A methionine near the C-terminus, midway along an extended loop, is the landmark of this site on DNA damage-binding protein CMR1 from Suillineae. An 89-residue minibinder is modelled with its first strand alongside that loop.

Target, possibly one domain of the protein: MKTSSDVFAVTQDNNIIYTGSRAGIVQRFDSRITSTKGDRIFNDPRTTQNNSVTNLKIFYDWQLLTSNIDGSLAMFDLRFPSNRTPIMSFTGNINTYITKTPIAVDPHEQFLFAAGQDRRIRLWSLRTGGPPLLSPASVFQKPFEDPVRALQVVEEQEGVLGLWATSGAALHKYNLGQTMEEEFEGMER

Starting binder: KTIYFFRLPVNAFKAAGNLSLLKRKLRRMVKATRLLQAGESFDFDDDGDVDDISDDDIDDFLSSLGISDFDDFVANFDDLEIAVVVPDN

This is the structural model for those sequences.
């Protein structure tokens, strides 16, 4: 298997391998075939030359989360590989072609976490996309002392989730607590 | 530290024309945030008393999110999803 550019990100769903290149190209390959050529997919118009794909992550067998070195975060529909438009975009992440920065998603696929070049962690709803969640006294609004190089959501026991972040020599942990979901009672009116 | 999440489908309340119920749900969110940040517990499934949360308290809470007041919130938001980071003891 060979690509036309250096591969920075890879993910797999069964026999299908998805790659993201330095040039910003997403390709898919069938691992059962020894072809050196994959199919370029999405051909996203927001991807410019050298807007490297830094992370790829598959959800529900049909959604592909992409991140690029310019800080772009977007979700694509794998069922429509010719569609150039993401089904969801996550705005407000900060990276200006410096390094690969980490992302993480919880096992229940509700929230996307990313560390920006500005040494801040932001989170987004995977249900709605758009800008980061607001917070009245967010620790995440203050930068860490050092760049955040790793993010991971870990299920420590059934139903108990933690977000781990590294910043320099420091290891930070946040418990992921309960969601209070308000609903409107009744459909009439 | 612990991160709590709140979700409020503002558009449903607006479509039903029930802004008083929307305010009650906001009062619940304000009260829950205060209790959790003070190191106390809040039962998210219990429809507890929120009569001690004033309209000024709502406006202050919205200001802490960067939203001027309740009228601005209603005009510009169809959905509210927030994260509250609180200390662990």
């Amino acid at each position: 298997m060979k690509t036309s550019s250096d591969v920075f990100a890879v993910t797999q769903d069964n026999n299908i391998i998805y790659t993201g290149s330095r040039a910003g190209i997403v390709q898919r390959f069938d691992s059962r075939i020894t072809s050196t050529k994959g199919d370029r997919i999405f051909n996203d118009p927001r991807t410019t030359q050298n807007n490297s794909v830094t992370n790829l992550k598959i959800f529900y067998d049909w959604q592909l989360l992409t991140s690029n070195i310019d800080g772009s975060l977007a979700m694509f529909d794998l069922r429509f590989p010719s569609n150039r438009t993401p089904i969801m975009s996550f705005t407000g992440n900060i990276n200006t072609y410096i390094t690969k920065t980490p992302i993480a998603v919880d096992p229940h696929e509700q929230f996307l976490f990313a560390a920006g070049q500005d040494r801040r962690i932001r989170l987004w709803s995977l249900r709605t996309g758009g800008p980061p969640l607001l917070s009245p006294a967010s620790v995440f609004q203050k930068p860490f002392e050092d760049p955040v190089r790793a993010l991971q959501v870990v299920e420590e026991q059934e139903g108990v989730l933690g977000l781990w972040a590294t910043s320099g020599a420091a290891l930070h942990k946040y418990n992921l607590g309960q969601t209070m979901e308000e609903e409107f009672e009744g459909m009439e009116r | 530290k612990t991160i709590y999440f709140f979700r409020l489908p503002v558009n449903a309340f607006k479509a039903a024309g029930n802004l008083s119920l929307l305010k009650r749900k906001l009062r619940r969110m304000v009260k829950a945030t205060r209790l959790l940040q003070a190191g106390e517990s809040f039962d998210f499934d219990d429809d507890g008393d929120v009569d001690d949360i004033s309209d000024d308290d709502i406006d202050d809470f919205l200001s802490s999110l960067g939203i001027s007041d309740f009228d601005d919130f209603v005009a510009n938001f169809d959905d509210l999803e927030i994260a509250v980071v609180v200390p662990d003891n």

Every structure and every effect on binding here comes from computational prediction, not measurement. Residues cited with numbers above 100 are the target's; the rest are the binder's. Each mutant is made from, and compared with, the best design so far, called the reference.

## Ile3Ala/Phe44Ile

Q: Ile3, on the first strand, nestles against the target's Phe140, Tyr174 and Leu176, while loop residue Phe44 touches Gln178 and Met180. What if both shrink?

A: Predicted binding is weaker. Ala3 keeps its backbone hydrogen bonds but loses the packing, and Ile44 trades Gln178 for Glu181. Uncovering the hydrophobic patch probably contributes.

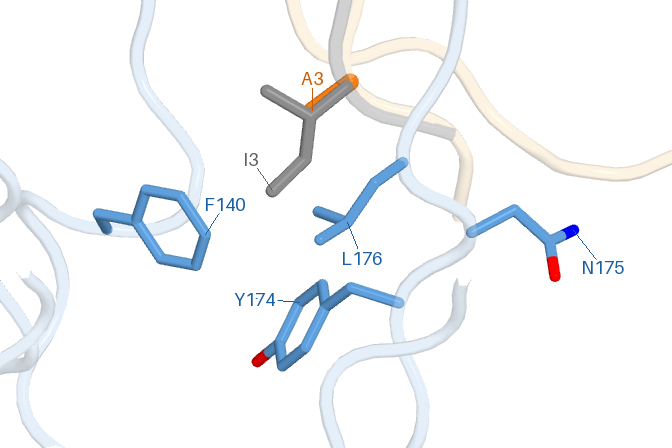
Ile3Ala, old side chain gray and new orange, with the target's Phe140, Tyr174 and Leu176 in blue. The close-ups each come from a single predicted structure, whose polar contacts are dashed; the discussion ignores those that don't recur across predictions.

## Tyr4Leu/Lys25Leu

Q: Tyr4 lies against the target's Gly177 and Gln178, and Lys25, on the second helix, forms a salt bridge with Glu182. How do leucines fare here?

A: The modelled interaction gets much weaker, with no reliable placement of the binder. Leucine cannot pair with glutamate's charge, which may be part of the cost.

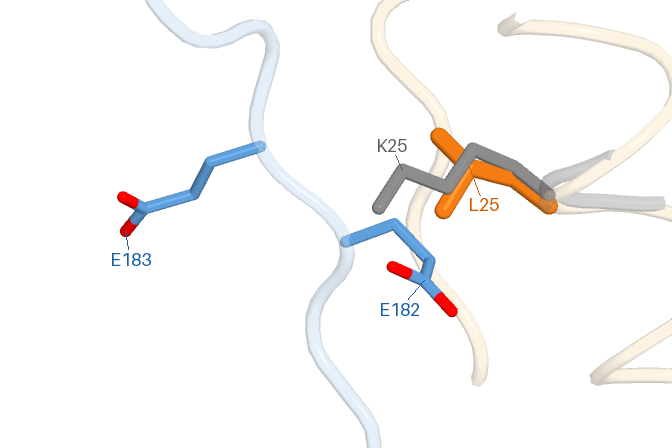
Lys25Leu, overlaid on the reference pose, near the target's Glu182 and Glu183.

## Asp45Glu/Asp88Glu

Q: In the binder's loops, Asp45 makes no lasting target contact and Asp88 grazes Asn175. What does lengthening both do?

A: Predicted binding is essentially unchanged. Glu45 stays uninvolved, and Glu88 gains a hydrogen bond to Asn175 as Thr2 loses its own, perhaps an even exchange.

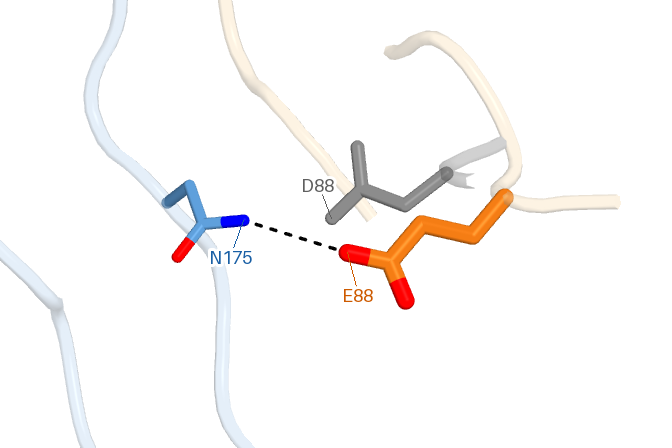
Asp88Glu beside the target's Asn175.

## Phe5His/Phe6Met

Q: In mid-strand, Phe5 contacts the target's Phe111, Leu123 and Thr179, and Phe6 covers Met180. What happens with histidine and methionine?

A: The predicted effect is strongly negative, and the binding mode becomes uncertain. A polar histidine may suit that greasy surface poorly, and methionine lacks a ring's broad face.

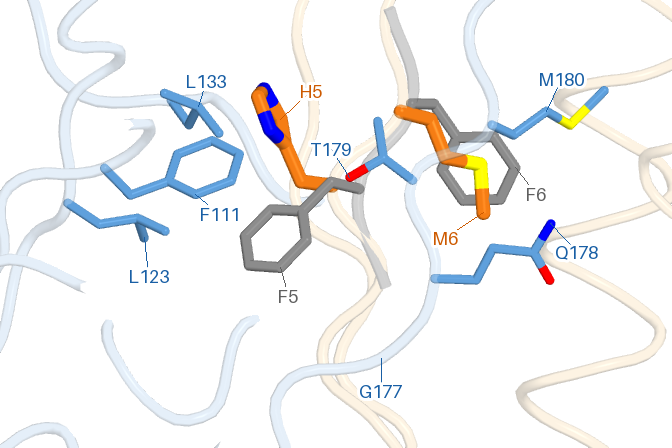
Phe5His/Phe6Met, overlaid on the reference pose, with the target's Phe111, Leu123 and Met180.

## Phe13Glu/Ile82Arg

Q: Phe13, on the first helix, meets the target's Phe184, and Ile82, on the second strand, meets Leu134. What if both become charged?

A: Predicted binding is far weaker, and no convincing complex emerges. Burying charges against hydrophobic partners is probably costly.

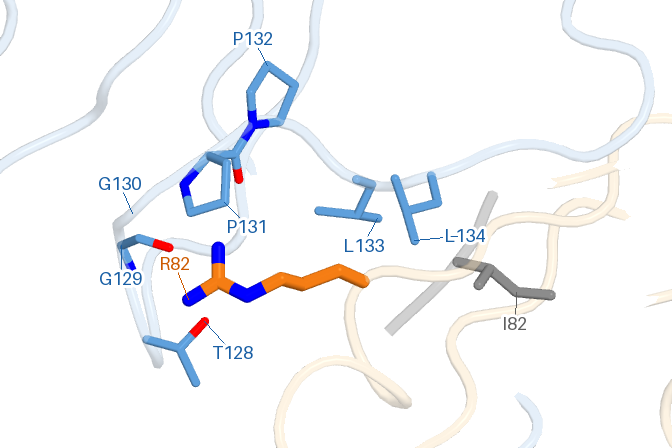
Ile82Arg, overlaid on the reference pose, along the target's Thr128 to Leu134.

## Thr2Gly/Arg28Ile/Ala83Leu

Q: Thr2 hydrogen-bonds to the target's Asn175, helical Arg28 touches Met180 and pairs with Glu182, and second-strand Ala83 tucks against Leu123 and Leu133. What follows from these replacements?

A: The modelled interaction gets much weaker, leaving the pose in doubt. Crowding by Leu83, a lost salt bridge and a floppier first strand are all plausible causes.

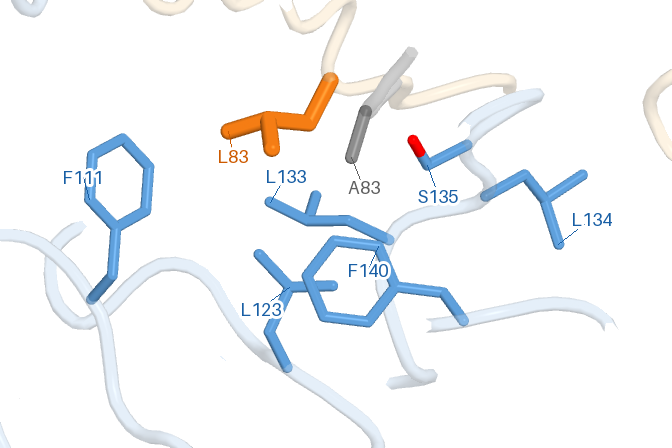
Ala83Leu among the target's Leu123, Leu133 and Leu134.

## Lys1Pro/Phe5Tyr/Val85Ser

Q: Terminal Lys1 rests on the target's Tyr174, Phe5 on Phe111, Leu123 and Thr179, and second-strand Val85 on Val139. How does this combination compare?

A: Predicted binding is stronger, and the mutant becomes the reference. Pro1 and Ser85 keep those partners. Tyr5 retains Phe111 and Thr179 and exchanges Leu123 for Leu133 and Glu181. A ring with a polar tip may suit this mixed surface, though no replacement is tested alone.

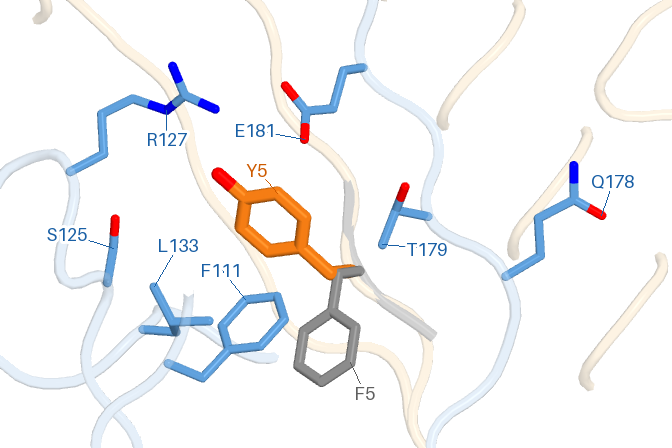
Phe5Tyr with the target's Phe111, Leu133, Thr179 and Glu181.

## Phe6Glu/Arg7Gln

Q: Phe6 covers the target's Met180, while Arg7 lies against Glu181 and the similarly charged Arg127. What if the strand gains an acid and loses a base?

A: The predicted effect is sharply negative, with no dependable pose. Any relief of repulsion seems outweighed, perhaps by setting glutamate against methionine in an already acidic stretch.

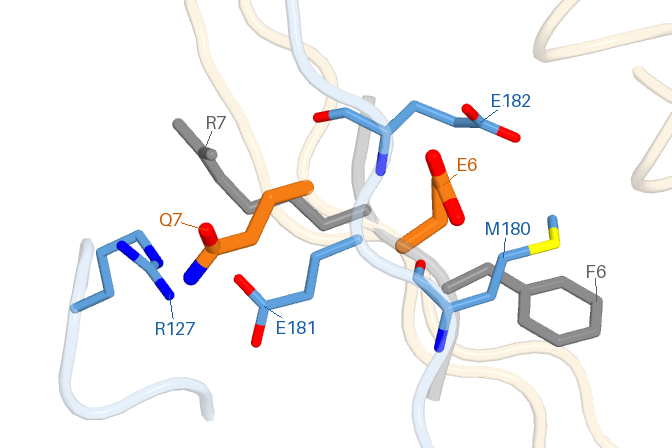
Phe6Glu/Arg7Gln, overlaid on the reference pose, near the target's Arg127, Met180 and Glu181.

## Leu8Ile/Glu81Val

Q: Leu8 touches the target's Glu182, and second-strand Glu81 hydrogen-bonds to Ser125 and Thr128. What do beta-branched residues do at these strand positions?

A: Predicted binding is much weaker, and the binder's position is unresolved. Valine's side chain cannot hydrogen-bond, a likely liability, although Ile8 may also matter.

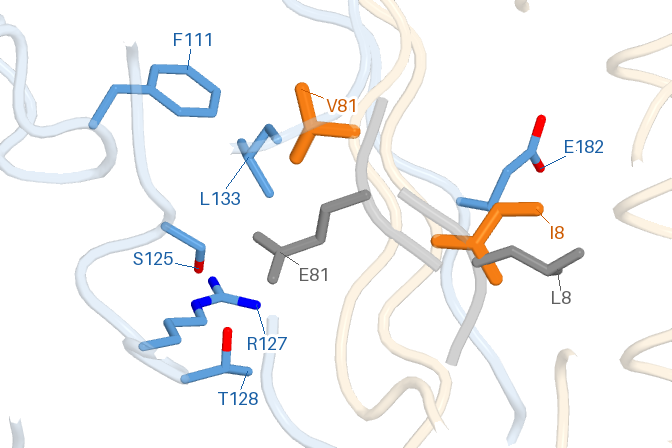
Leu8Ile/Glu81Val with the target's Ser125, Thr128 and Glu182.

## Ser64Tyr/Phe77Ile

Q: Ser64, on the third helix, touches the target's Pro136, and loop residue Phe77 touches Leu134. What if the first grows and the second shrinks?

A: The modelled interaction gets weaker. Tyr64 still meets Pro136, but Ile77 lets go of Leu134, and Ile3 loses a contact with Val139. Isoleucine may lack the necessary reach at position 77.

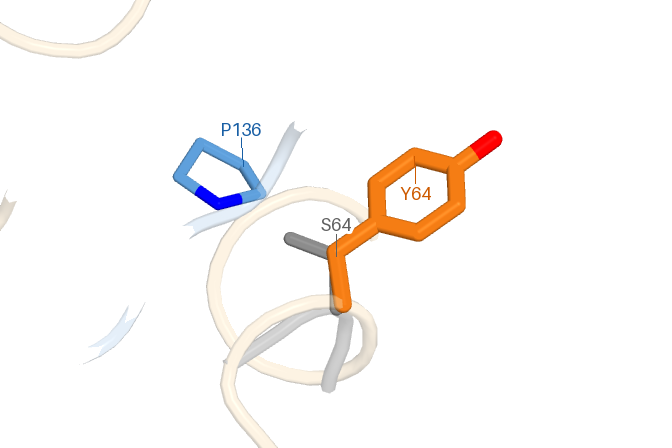
Ser64Tyr beside the target's Pro136.

## Met29Phe/Asp79Val

Q: Met29, on the second helix, contacts the target's Met180, and second-strand Asp79 skims Thr128. How do phenylalanine and valine compare?

A: The predicted effect is positive, so both are carried forward. Phe29 spans Met180 and Glu182, while Val79 remains marginal. Arg7 gains a hydrogen bond to Thr128, and Glu81 a backbone one to Leu134. Fuller packing and valine's preference for strands could each help.

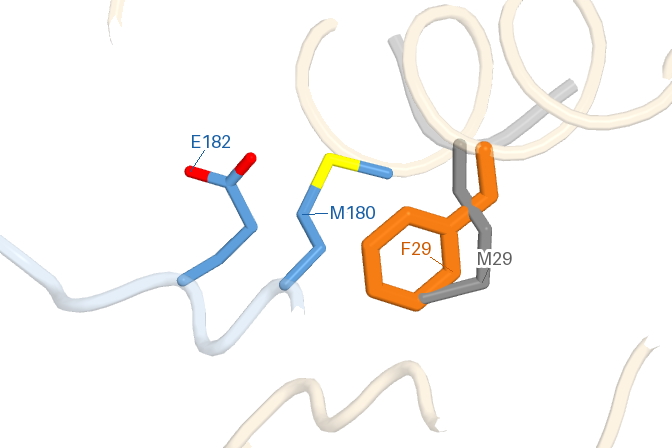
Met29Phe with the target's Met180 and Glu182.

## Lys25Asn/Glu81Arg/Ala83Val

Q: Lys25 pairs with the target's Glu182, Glu81 bonds to Ser125 and Thr128, and Ala83 sits against Leu133. What comes of replacing them together?

A: Predicted binding is far weaker, without a trustworthy pose. The salt bridge is no longer possible, Arg81 may repel Arg127, and Val83 may crowd the backbone pairing.

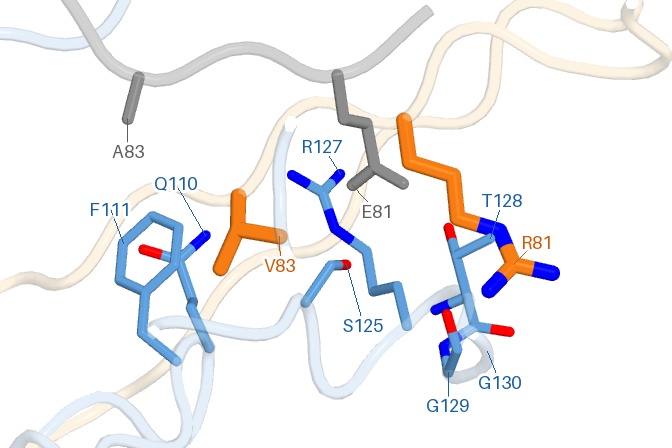
Glu81Arg/Ala83Val, overlaid on the reference pose, near the target's Ser125, Arg127 and Thr128.

## Tyr4Phe/Lys25Met/Leu65Ala

Q: Tyr4 contacts the target's Gly177 and Gln178, Lys25 holds Glu182, and third-helix Leu65 covers Leu134 to Pro136. What if they give up a hydroxyl, a charge and bulk, respectively?

A: The predicted effect is negative. The binder docks differently, with Ala65 on Trp164 and neither Phe4 nor Met25 steadily engaged. Losing both charge pairing and packing may undermine the original arrangement.

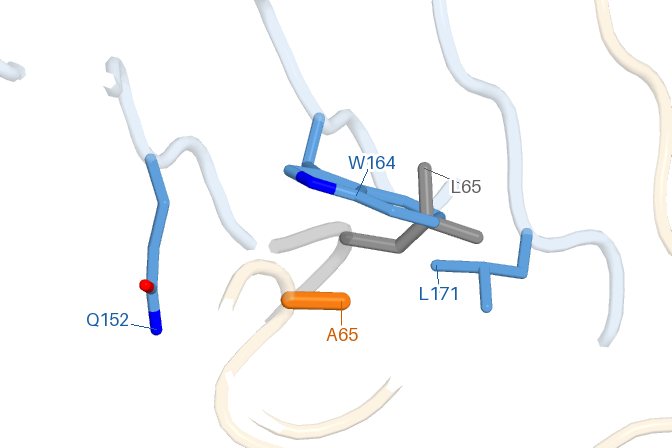
Leu65Ala near the target's Trp164, with the reference binder overlaid on the new pose.

## Tyr4Ser/Glu81Thr/Ala83Ser

Q: Tyr4 leans on the target's Gly177 and Gln178, while Glu81 and Ala83 pair with Leu134's backbone. How do small hydroxyl-bearing residues fare?

A: The modelled interaction gets much weaker. The second strand relocates, with Thr81 bonding to Leu171, His172 and Lys173, and Ser83 to Lys173. The original side chains probably help select which target segment the strand joins.

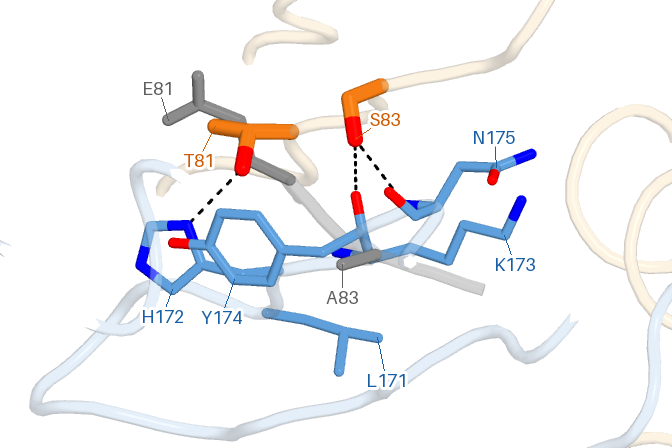
Glu81Thr/Ala83Ser along the target's Leu171 to Asn175, with the reference binder overlaid on the new pose.

## Gln37Leu/Ser64Val

Q: Second-helix Gln37 brushes the target's Ala137, and Ser64 touches Pro136. What if both turn aliphatic?

A: Predicted binding is stronger, making this the reference. Leu37 settles against Ala137, Val64 stays on Pro136, and Thr33 joins it there. Nonpolar side chains plausibly match this nonpolar piece of loop better.

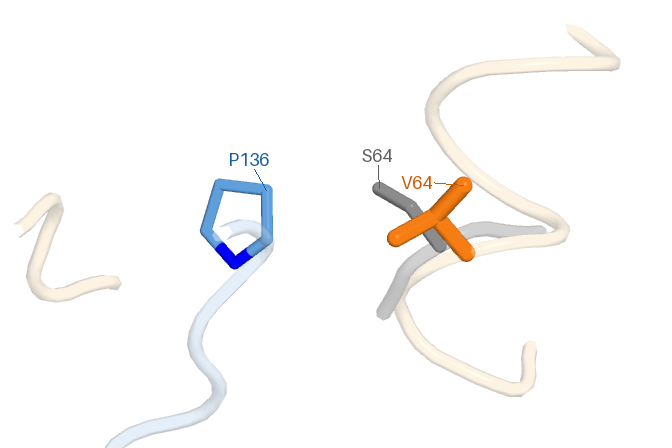
Ser64Val beside the target's Pro136.

## Phe29His/Phe42Asp

Q: Phe29 and loop residue Phe42 both contact the target's Met180, with Phe29 also reaching Glu182. What do polar replacements do?

A: The predicted effect is negative. His29 keeps both partners, but Asp42 disengages, suggesting that Met180 prefers hydrophobic cover. Ser85 also loses hydrogen bonds to Ala137 and Val139, for no evident reason.

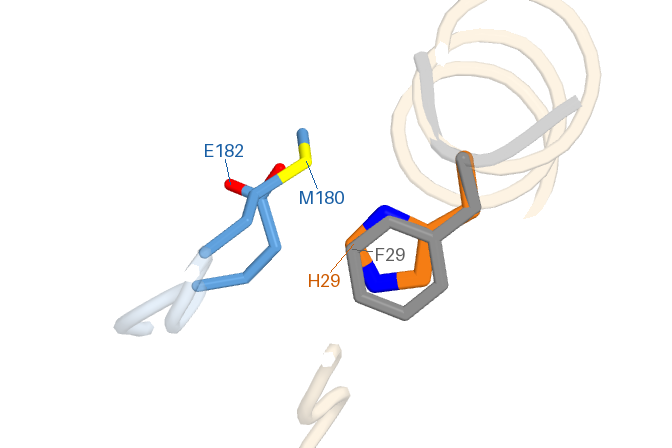
Phe29His with the target's Met180 and Glu182.

## Arg28His/Phe42Asn

Q: Arg28 forms a salt bridge with the target's Glu182 and, like Phe42, touches Met180. What happens with histidine and asparagine?

A: The modelled interaction gets weaker. Both new residues scarcely reach the target, and the binder's Asp46 now lies near Glu182. Lost packing and poorer charge balance probably combine.

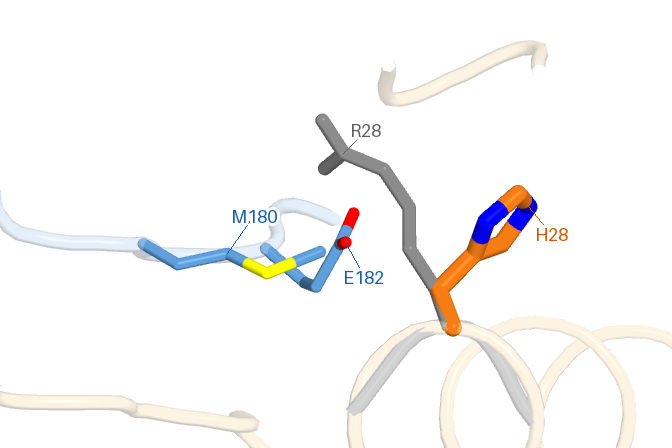
Arg28His near the target's Met180 and Glu182.

## What this target wants

The best design carries Lys1Pro/Phe5Tyr/Met29Phe/Gln37Leu/Ser64Val/Asp79Val/Val85Ser. Its interface is confidently modelled, and its predicted binding is much stronger than the starting binder's.

Final binder: PTIYYFRLPVNAFKAAGNLSLLKRKLRRFVKATRLLLAGESFDFDDDGDVDDISDDDIDDFLSVLGISDFDDFVANFDVLEIAVSVPDN

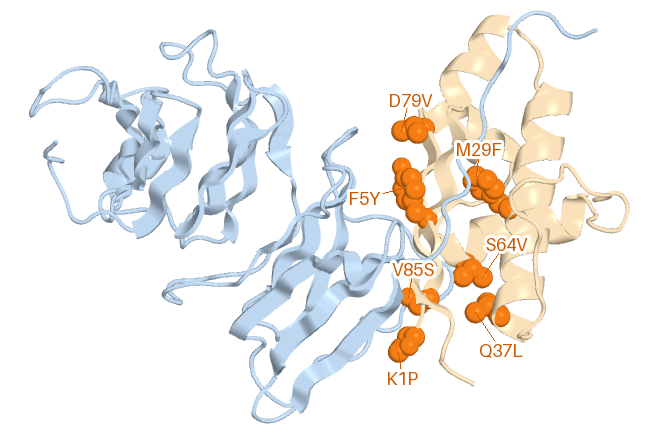
The final complex, target pale blue and binder pale orange, with replaced side chains as orange spheres.

The predictions favor backbone pairing along the target's Asn175 to Glu182 and at Leu134, surrounded by hydrophobic packing. That means Ile3 against Phe140, Tyr5 against Phe111, and phenylalanines at 6, 29, 42 and 44 around Met180. Phe13 covers Phe184; Leu65, Phe77 and Ile82 cover Leu134; and aliphatic residues at 37 and 64 meet Ala137 and Pro136.

They also favor positive charges at 25 and 28 facing Glu182, glutamate at 81 for Ser125 and Thr128, and a small alanine at 83. They disfavor putting charges on the hydrophobic contacts, trimming the large nonpolar side chains, removing the salt bridges or enlarging position 83. Because every mutant combines replacements, each single-position preference remains an inference.